# Reshaping a minibinder against an RNA 2',3'-cyclic phosphodiesterase

The surface covered by the binder was a stretch of strands and loops, with aromatic side chains on one side and a group of arginines on the other. It belonged to an RNA 2',3'-cyclic phosphodiesterase from unclassified Methanosarcinaceae, and the 63-residue binder lay against it with two helices.

Target sequence: MMRLFVAIDFPPAIRKQLAEIAGVVKKNSTQGSFTLEENIHLTLAFIGETERFDTARRVIEQIPVPLFDLTLEGLGVFKHHDGGILWVGVRKDAPLIDLQSRVYSVLADAGFNIDPRSYMPHLTLARRTIFQKDFDLEAFSKSLPPITIPVARISLMKSERIDGKLTYTEMASNRPA

Starting binder: MIDPFELAPRINPALQRSMDEVKAAYEAAGIPLTEDNQDYAEDILLEIIWSELEPQAEAEEQQ

The two are predicted to dock like this:
């Protein structure tokens, strides 16, 4: 039984840039659990707990992923009792939406219980955040230029805790690293 | 398209209600809600809530 999801992973330089953005918010927060730099990613689909790893691997290895540009822009926060979920927004360009829809379709056709819901592309930077009272997240968000990344590769990821550390391991991809 | 800052006033209460239900279900089952499972639930619930609210907000903008 593995907890699996499908994601776009980022080059180290991009993850560092995103971690630096998160670092500004962290300095202006009284509380928060910030995503590890190496774990920053864009989820395309949640598979969940499954024994059917070999099926998921075959499906993901065969998905066509045409080269496209992914644009990250803006910050947002959604809140509940435990604090805020801080995230980076992603422009919903047609190539991304088409890719995510294809990932859903191939997983559903392979018999995974995938719920066809509206896709909200975002990169989680932190959870359980509480900002300092004088921090203006919206103003900071507007100060950030968009980040454009070429994408041609998606990954099947396993989520697990190894010695207490949340670890994402690439288990398969549509193309070699 | 819809600005996420404009949707937050609708998303936040829905997220809070749904997370309360998840916590209550774990409590009723006698199972602690781990941080990993809470994070997973947050991700799933945001997509569900977004899927319900985005079409409504888009329809309102067209009027």
């Amino acid at each position: 039984m593995m907890r699996l999801f499908v994601a776009i992973d980022f080059p180290p330089a991009i993850r560092k840039q995103l971690a630096e953005i998160a670092g500004v918010v962290k300095k202006n927060s009284t509380q928060g659990s910030f995503t590890l730099e190496e774990n920053i990613h864009l989820t395309l689909a949640f598979i969940g707990e499954t024994e059917r790893f070999d099926t998921a691997r075959r499906v993901i290895e065969q998905i066509p992923v045409p080269l496209f540009d992914l644009t990250l822009e803006g910050l947002g926060v959604f809140k509940h009792h435990d604090g805020g979920i801080l995230w980076v927004g992603v422009r919903k360009d047609a190539p991304l939406i088409d890719l995510q829809s294809r990932v859903y379709s191939v997983l559903a056709d392979a018999g995974f219980n995938i719920d066809p819901r509206s896709y909200m592309p975002h990169l989680t930077l932190a959870r359980r955040t509480i900002f300092q009272k004088d921090f203006d997240l919206e103003a900071f968000s507007k100060s950030l230029p968009p980040i454009t990344i070429p994408v041609a590769r998606i990954s099947l990821m396993k989520s697990e805790r190894i010695d207490g550390k949340l670890t994402y391991t690439e288990m398969a991809s549509n193309r070699p690293a | 398209m819809i600005d996420p800052f404009e949707l937050a006033p609708r998303i936040n209460p829905a997220l809070q209600r749904s997370m309360d239900e998840v916590k209550a279900a774990y409590e009723a089952a006698g199972i602690p809600l781990t941080e990993d499972n809470q994070d997973y639930a947050e991700d799933i619930l945001l997509e569900i809530i977004w899927s319900e609210l985005e079409p409504q907000a888009e329809a309102e903008e067209q009027q």

All structures and outcomes here were computed, and none was confirmed by experiment. Each step altered the best design so far, called the incumbent, and was judged against it.

## Step 1. Position 54

In simulations of the complex, the variant with glutamine in place of Glu54 was predicted to bind more favorably than the incumbent. The glutamate, in the second helix, had formed a salt bridge with target Lys92 and a hydrogen bond with target Ser118. Neutral glutamine only grazed Ser118, while binder Phe5 gained contact with target Trp87. The local losses did not explain the improvement. Gln54 was carried forward.

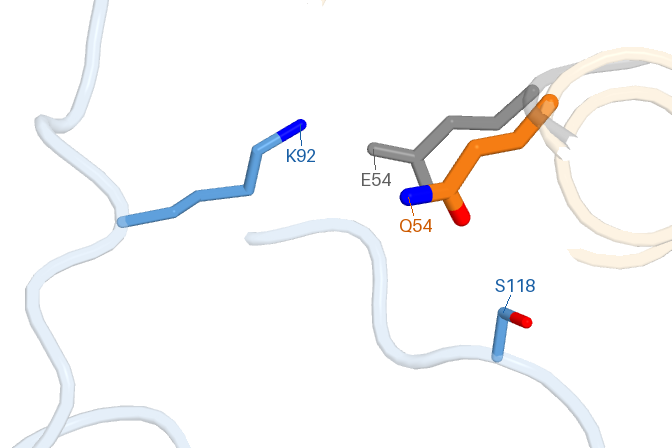
Glutamine (orange) in place of Glu54 (gray), with target Lys92 and Ser118 (blue). These views use one predicted model apiece and draw its polar contacts as dashes; the description keeps to bonds found in a majority of the models.

## Step 2. Position 16

The variant with leucine in place of Gln16 was predicted to bind far worse. From the first helix, glutamine had rested against target His80 and His81 and hydrogen-bonded to the latter, including its backbone. Leucine's side chain could make no such bonds, which may explain why the binder could not be placed reliably.

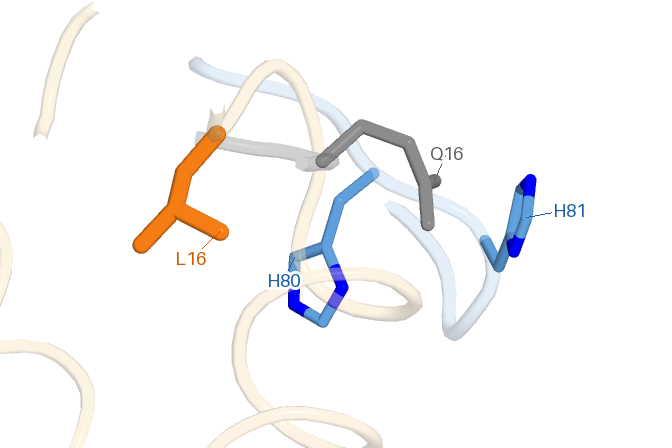
Leucine in place of Gln16, laid onto the earlier pose, with target His80 and His81.

## Step 3. Positions 5 and 39

With arginine in place of Phe5 and asparagine in place of Asp39, predicted affinity seemed about the same. Near the start of the first helix, arginine kept the contacts with target Gly76 and Trp87, lost that with Phe78, and hydrogen-bonded to the backbone of Leu75. In the second helix, asparagine gave up salt bridges to target Arg127 and Arg128, but kept a backbone hydrogen bond with Arg127 and hydrogen-bonded to Arg128. Opposing effects might have cancelled, and the incumbent stayed.

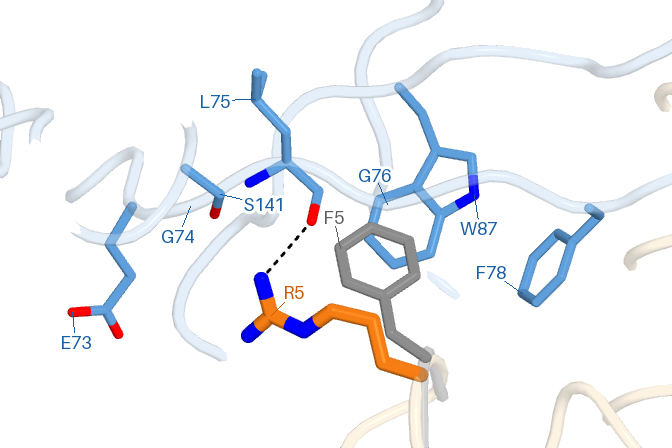
Arginine in place of Phe5, with target Leu75, Gly76, Phe78 and Trp87.

## Step 4. Positions 23 and 42

Once arginine stood in place of Lys23 and lysine in place of Glu42, the modelled interaction weakened greatly. No dependable arrangement emerged. Lys23 had paired with target Asp82. Glu42, though close to that like charge, had hydrogen-bonded to target His80 and formed a salt bridge with Arg127. A positive charge facing Arg127 was the likelier culprit, but the changes were not separated.

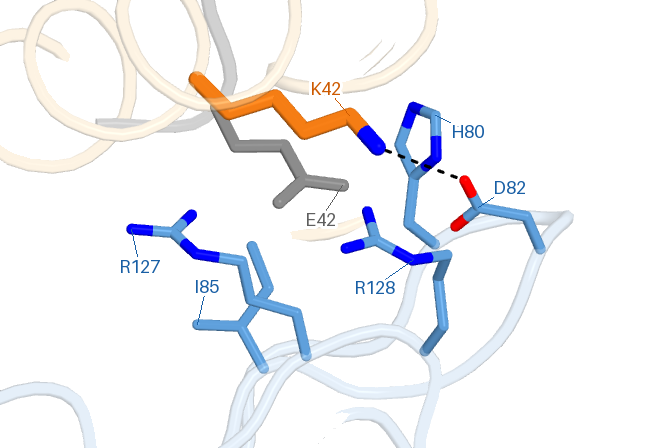
Lysine in place of Glu42, with target His80, Asp82, Ile85, Arg127 and Arg128.

## Step 5. Position 12

Computed affinity with valine in place of Asn12 stood far below the incumbent's. The asparagine, in the first helix, had lain against target Phe78 and Lys79 and hydrogen-bonded to the Lys79 backbone. Valine lacks the amide and is poorly suited to helices; either drawback might explain why the binder's position became uncertain.

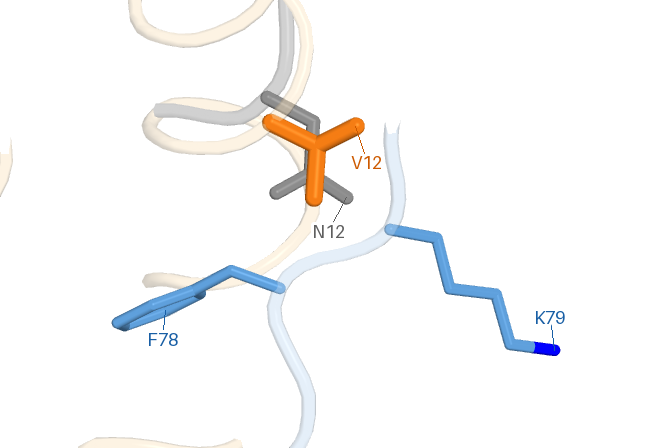
Valine in place of Asn12, with target Phe78 and Lys79.

## Step 6. Positions 20 and 42

With glycine in place of Asp20 and arginine in place of Glu42, predicted binding appeared greatly diminished. The complex could not be modelled with confidence. Asp20 had only brushed target His81, although glycine could have loosened the first helix. Arginine at 42 again replaced the acidic partner of target Arg127 with a potentially repelling charge. Either change could have contributed.

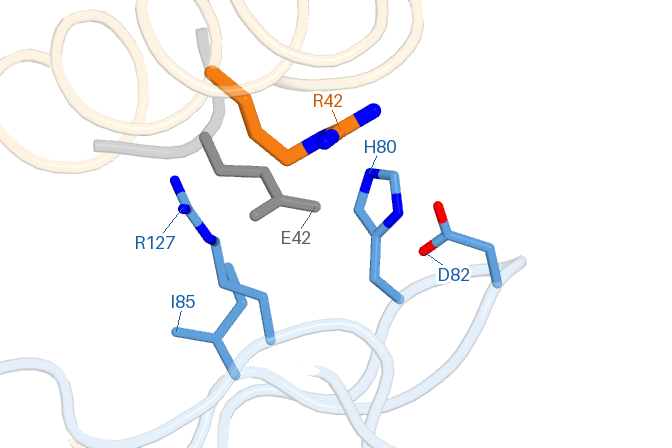
Arginine in place of Glu42, with target His80, Asp82, Ile85 and Arg127.

## Step 7. Positions 39 and 42

In simulations, the variant with serine in place of Asp39 and leucine in place of Glu42 was predicted to bind far less favorably. It found no convincing position. Both acids had paired with target Arg127, and Asp39 with Arg128 as well. Since neither replacement was positive, losing these polar partners may have been damaging even without added repulsion.

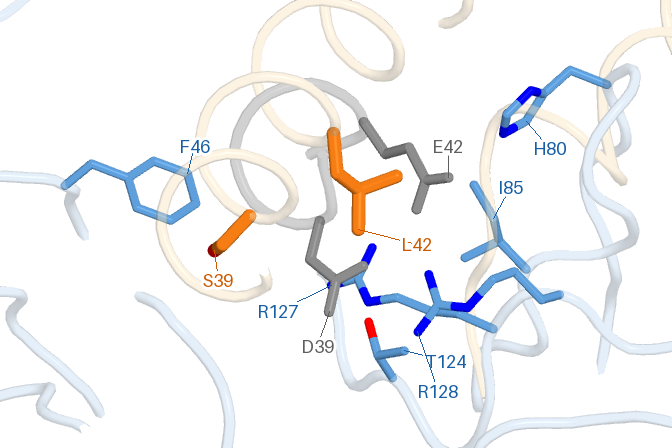
Serine in place of Asp39 and leucine in place of Glu42, laid onto the earlier pose, with target His80, Ile85, Arg127 and Arg128.

## Step 8. Positions 5 and 44

Asparagine in place of Phe5, with tryptophan in place of Ile44, was predicted to bind about as well as the incumbent. Like arginine before it, asparagine touched target Trp87 and hydrogen-bonded to the Leu75 backbone, suggesting that position 5 did not require a ring. Isoleucine had rested on target Phe46, whereas the bulkier tryptophan only skimmed Phe46 and Arg117. Neither change was kept.

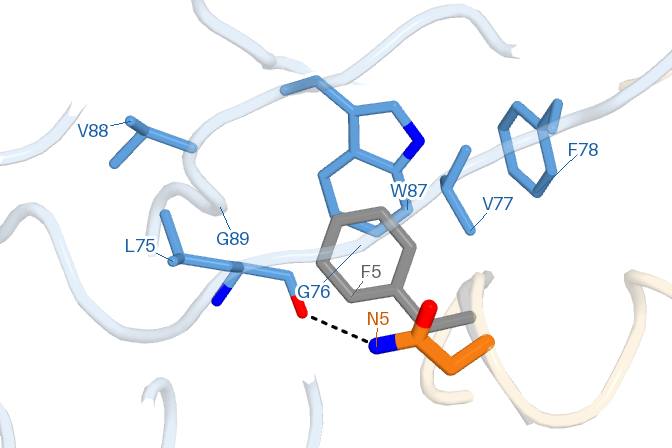
Asparagine in place of Phe5, with target Leu75, Gly76, Phe78 and Trp87.

## Step 9. Positions 5 and 47

With tyrosine in place of Phe5 and alanine in place of Glu47, computed affinity seemed far lower. No trustworthy complex resulted. Alanine removed a salt bridge from the second helix to target Arg117. The earlier tolerance at position 5 pointed toward that loss, though tyrosine's added hydroxyl might also have fitted poorly near target Leu75 and Trp87.

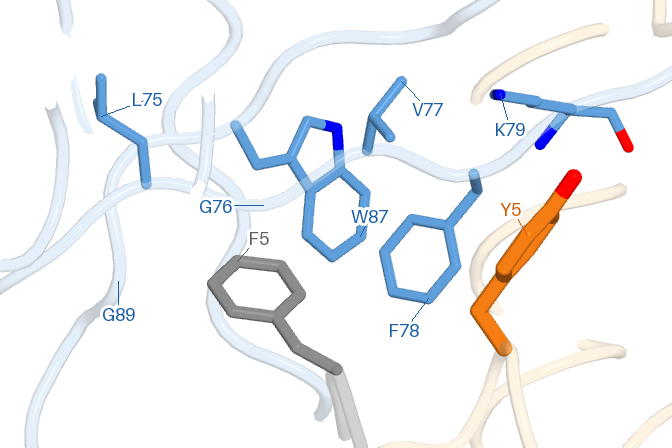
Tyrosine in place of Phe5, laid onto the earlier pose, with target Leu75, Gly76, Phe78 and Trp87.

## Step 10. Positions 47 and 56

Once phenylalanine was introduced in place of Glu47 and alanine in place of Gln56, the predicted interaction weakened sharply. The binder's placement was again unresolved. Gln56 had made no lasting contact with the target, so suspicion fell once more on the lost salt bridge to target Arg117, although position 47 was never changed alone.

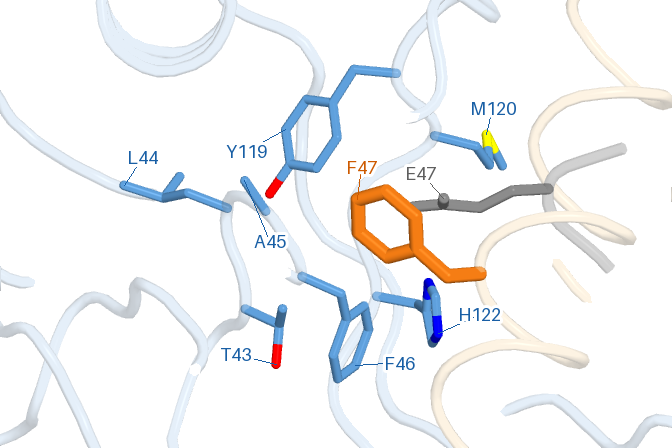
Phenylalanine in place of Glu47, with target Phe46, Tyr119, Met120 and His122.

## Step 11. Position 39

Modelled affinity with tyrosine in place of Asp39 stood below the incumbent's. Tyrosine still leaned on target Arg127 and kept the backbone hydrogen bond, but lost the salt bridges. Unlike asparagine in step 3, it made no substitute bond to target Arg128, which suggested that a compact polar side chain suited this site better.

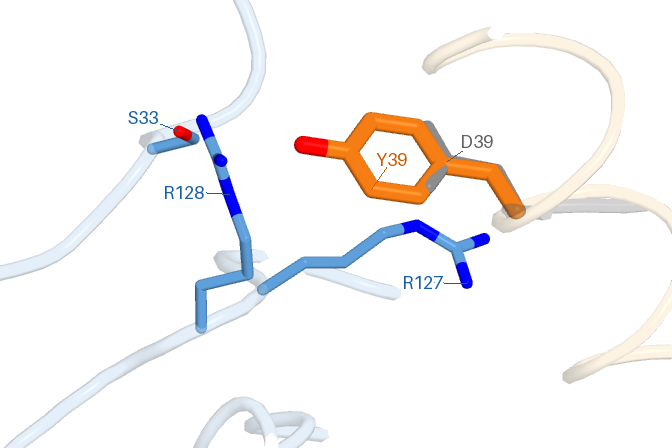
Tyrosine in place of Asp39, with target Ser33, Arg127 and Arg128.

## Step 12. Positions 39 and 54

With asparagine in place of Asp39 and glutamate in place of Gln54, predicted binding appeared enhanced. Asparagine again held the backbone bond with target Arg127 and hydrogen-bonded to Arg128. The restored glutamate recovered its salt bridge with target Lys92 and touched Met120. Elsewhere, binder Phe5 shifted from target Gly76 and Trp87 toward Leu137. Both changes were carried forward, undoing step 1 and leaving Asn39 as the sole difference from the start.

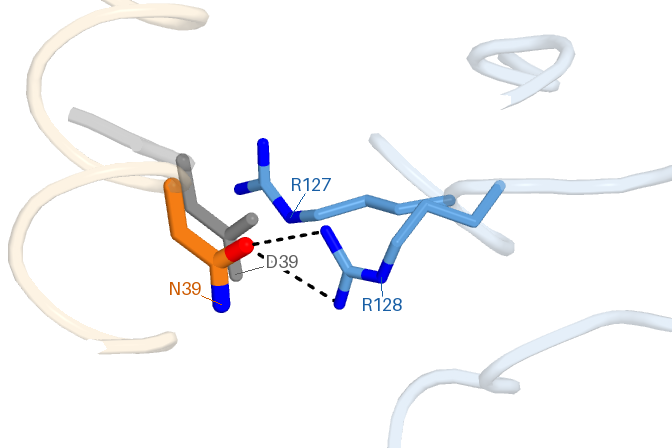
Asparagine in place of Asp39, with target Arg127 and Arg128.

## Step 13. Position 40

In simulations, the variant with tryptophan in place of Tyr40 was predicted to bind about as favorably as the incumbent. Tyrosine, in the second helix, had lain against target Arg3 and Phe46. The larger ring kept those contacts and also reached the target's Phe5 and Gly48. The site evidently had room, but filling it brought no clear benefit, and Tyr40 stayed.

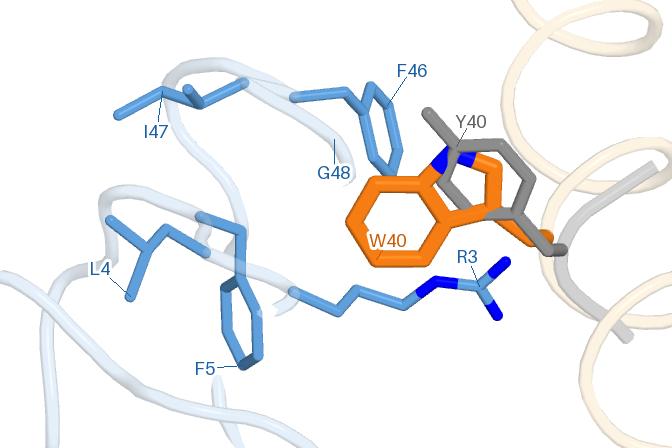
Tryptophan in place of Tyr40, with target Arg3, Phe5, Phe46 and Gly48.

## Step 14. Position 36

The variant with tyrosine in place of Asp36 was expected to bind far worse. Early in the second helix, aspartate had formed a salt bridge with target Arg161. Tyrosine spread across target Arg3, Arg161 and Leu166 and hydrogen-bonded to Ser159 and the Glu160 backbone. These additions apparently could not offset the lost charge pair, or the contacts that binder Leu15 and Ser51 lost with target Phe78 and Met120, respectively.

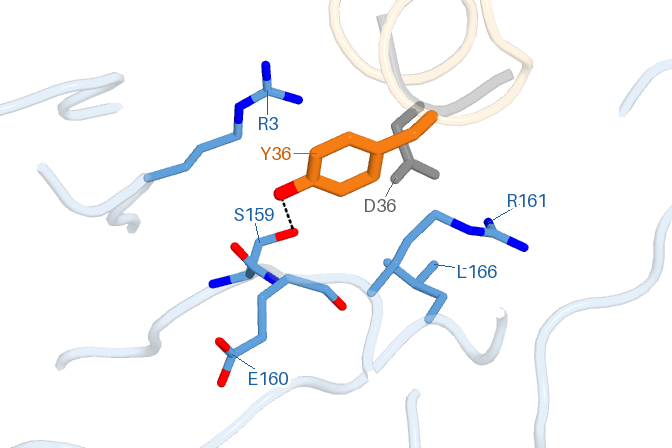
Tyrosine in place of Asp36, with target Arg3, Ser159, Glu160, Arg161 and Leu166.

## Step 15. Position 43

With glycine in place of Asp43, predicted affinity seemed far lower. Aspartate had touched target Phe46 and formed a salt bridge with Arg127. Glycine offered neither interaction and could have destabilized the middle of the second helix, plausibly explaining why no reliable binding mode remained.

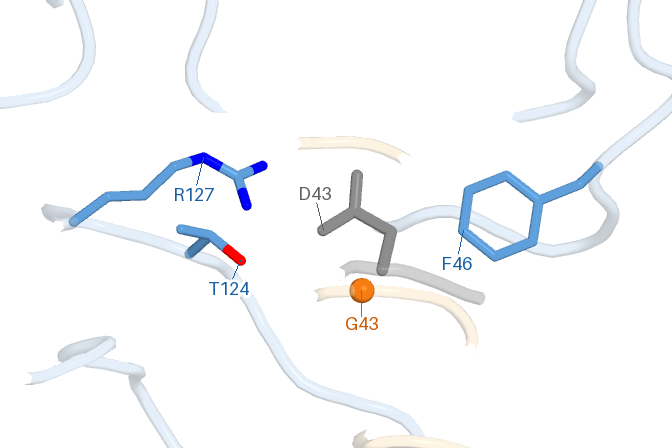
Glycine in place of Asp43, laid onto the earlier pose, with target Phe46, Thr124 and Arg127.

## Step 16. Position 38

Once tyrosine stood in place of Gln38, the modelled interaction weakened greatly. Glutamine had hydrogen-bonded to target Asp82. The binder now sat differently, with tyrosine against target Arg3 and Phe46 and hydrogen-bonded to Arg3 and Glu49. The ring may have been too bulky for the original arrangement.

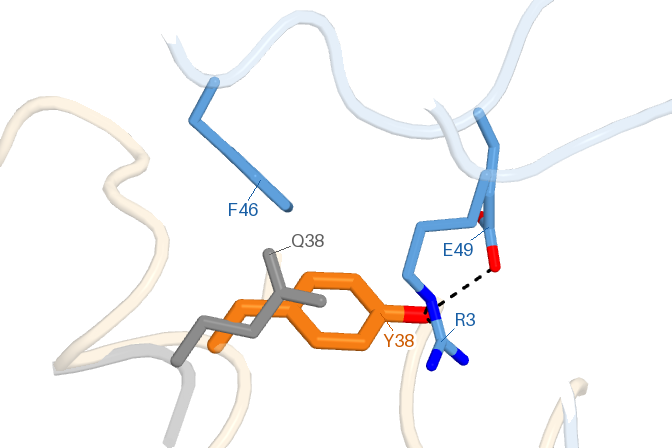
Tyrosine in place of Gln38, with the old binder laid onto the new pose, beside target Arg3, Phe46 and Glu49.

## What the target wanted from a binder

The best design came from step 12. Its interface was modelled with confidence, and it was predicted to bind far better than the start.

Final binder: MIDPFELAPRINPALQRSMDEVKAAYEAAGIPLTEDNQNYAEDILLEIIWSELEPQAEAEEQQ

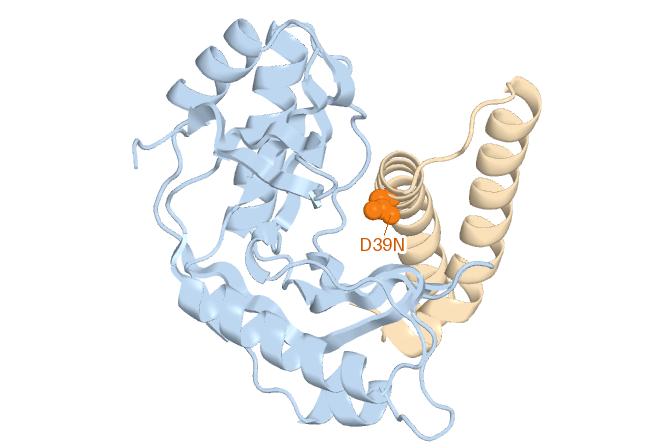
The final complex, with the target pale blue, the binder pale orange and the altered side chain as orange spheres.

The predictions favored acidic binder residues facing the target's arginines: Asp36 for Arg161, Asp43 for Arg127 and, on the evidence of paired changes only, Glu42 for Arg127 and Glu47 for Arg117. Position 39 was the exception. There the final comparison isolated a benefit of neutral asparagine, perhaps because it retained a bond to target Arg128 without crowding more negative charge among neighboring acids.

They also favored hydrogen-bonding amides at binder positions 12, 16 and 38, facing the target loop region from Lys79 to Asp82. Binder Ile11, Leu15, Leu46 and Trp50 covered target Phe78 with nonpolar surface, though none was varied. Position 40 accepted either aromatic residue tried, positions 5 and 44 tolerated some paired changes, and the preference at 54 remained unsettled.

The changes to avoid, according to the predictions, were nonpolar residues at 12 or 16, tyrosine at 36, 38 or 39, glycine at 43, and probably any loss of the acids at 42 and 47. Extra contact area was a poor trade for a well-placed polar partner.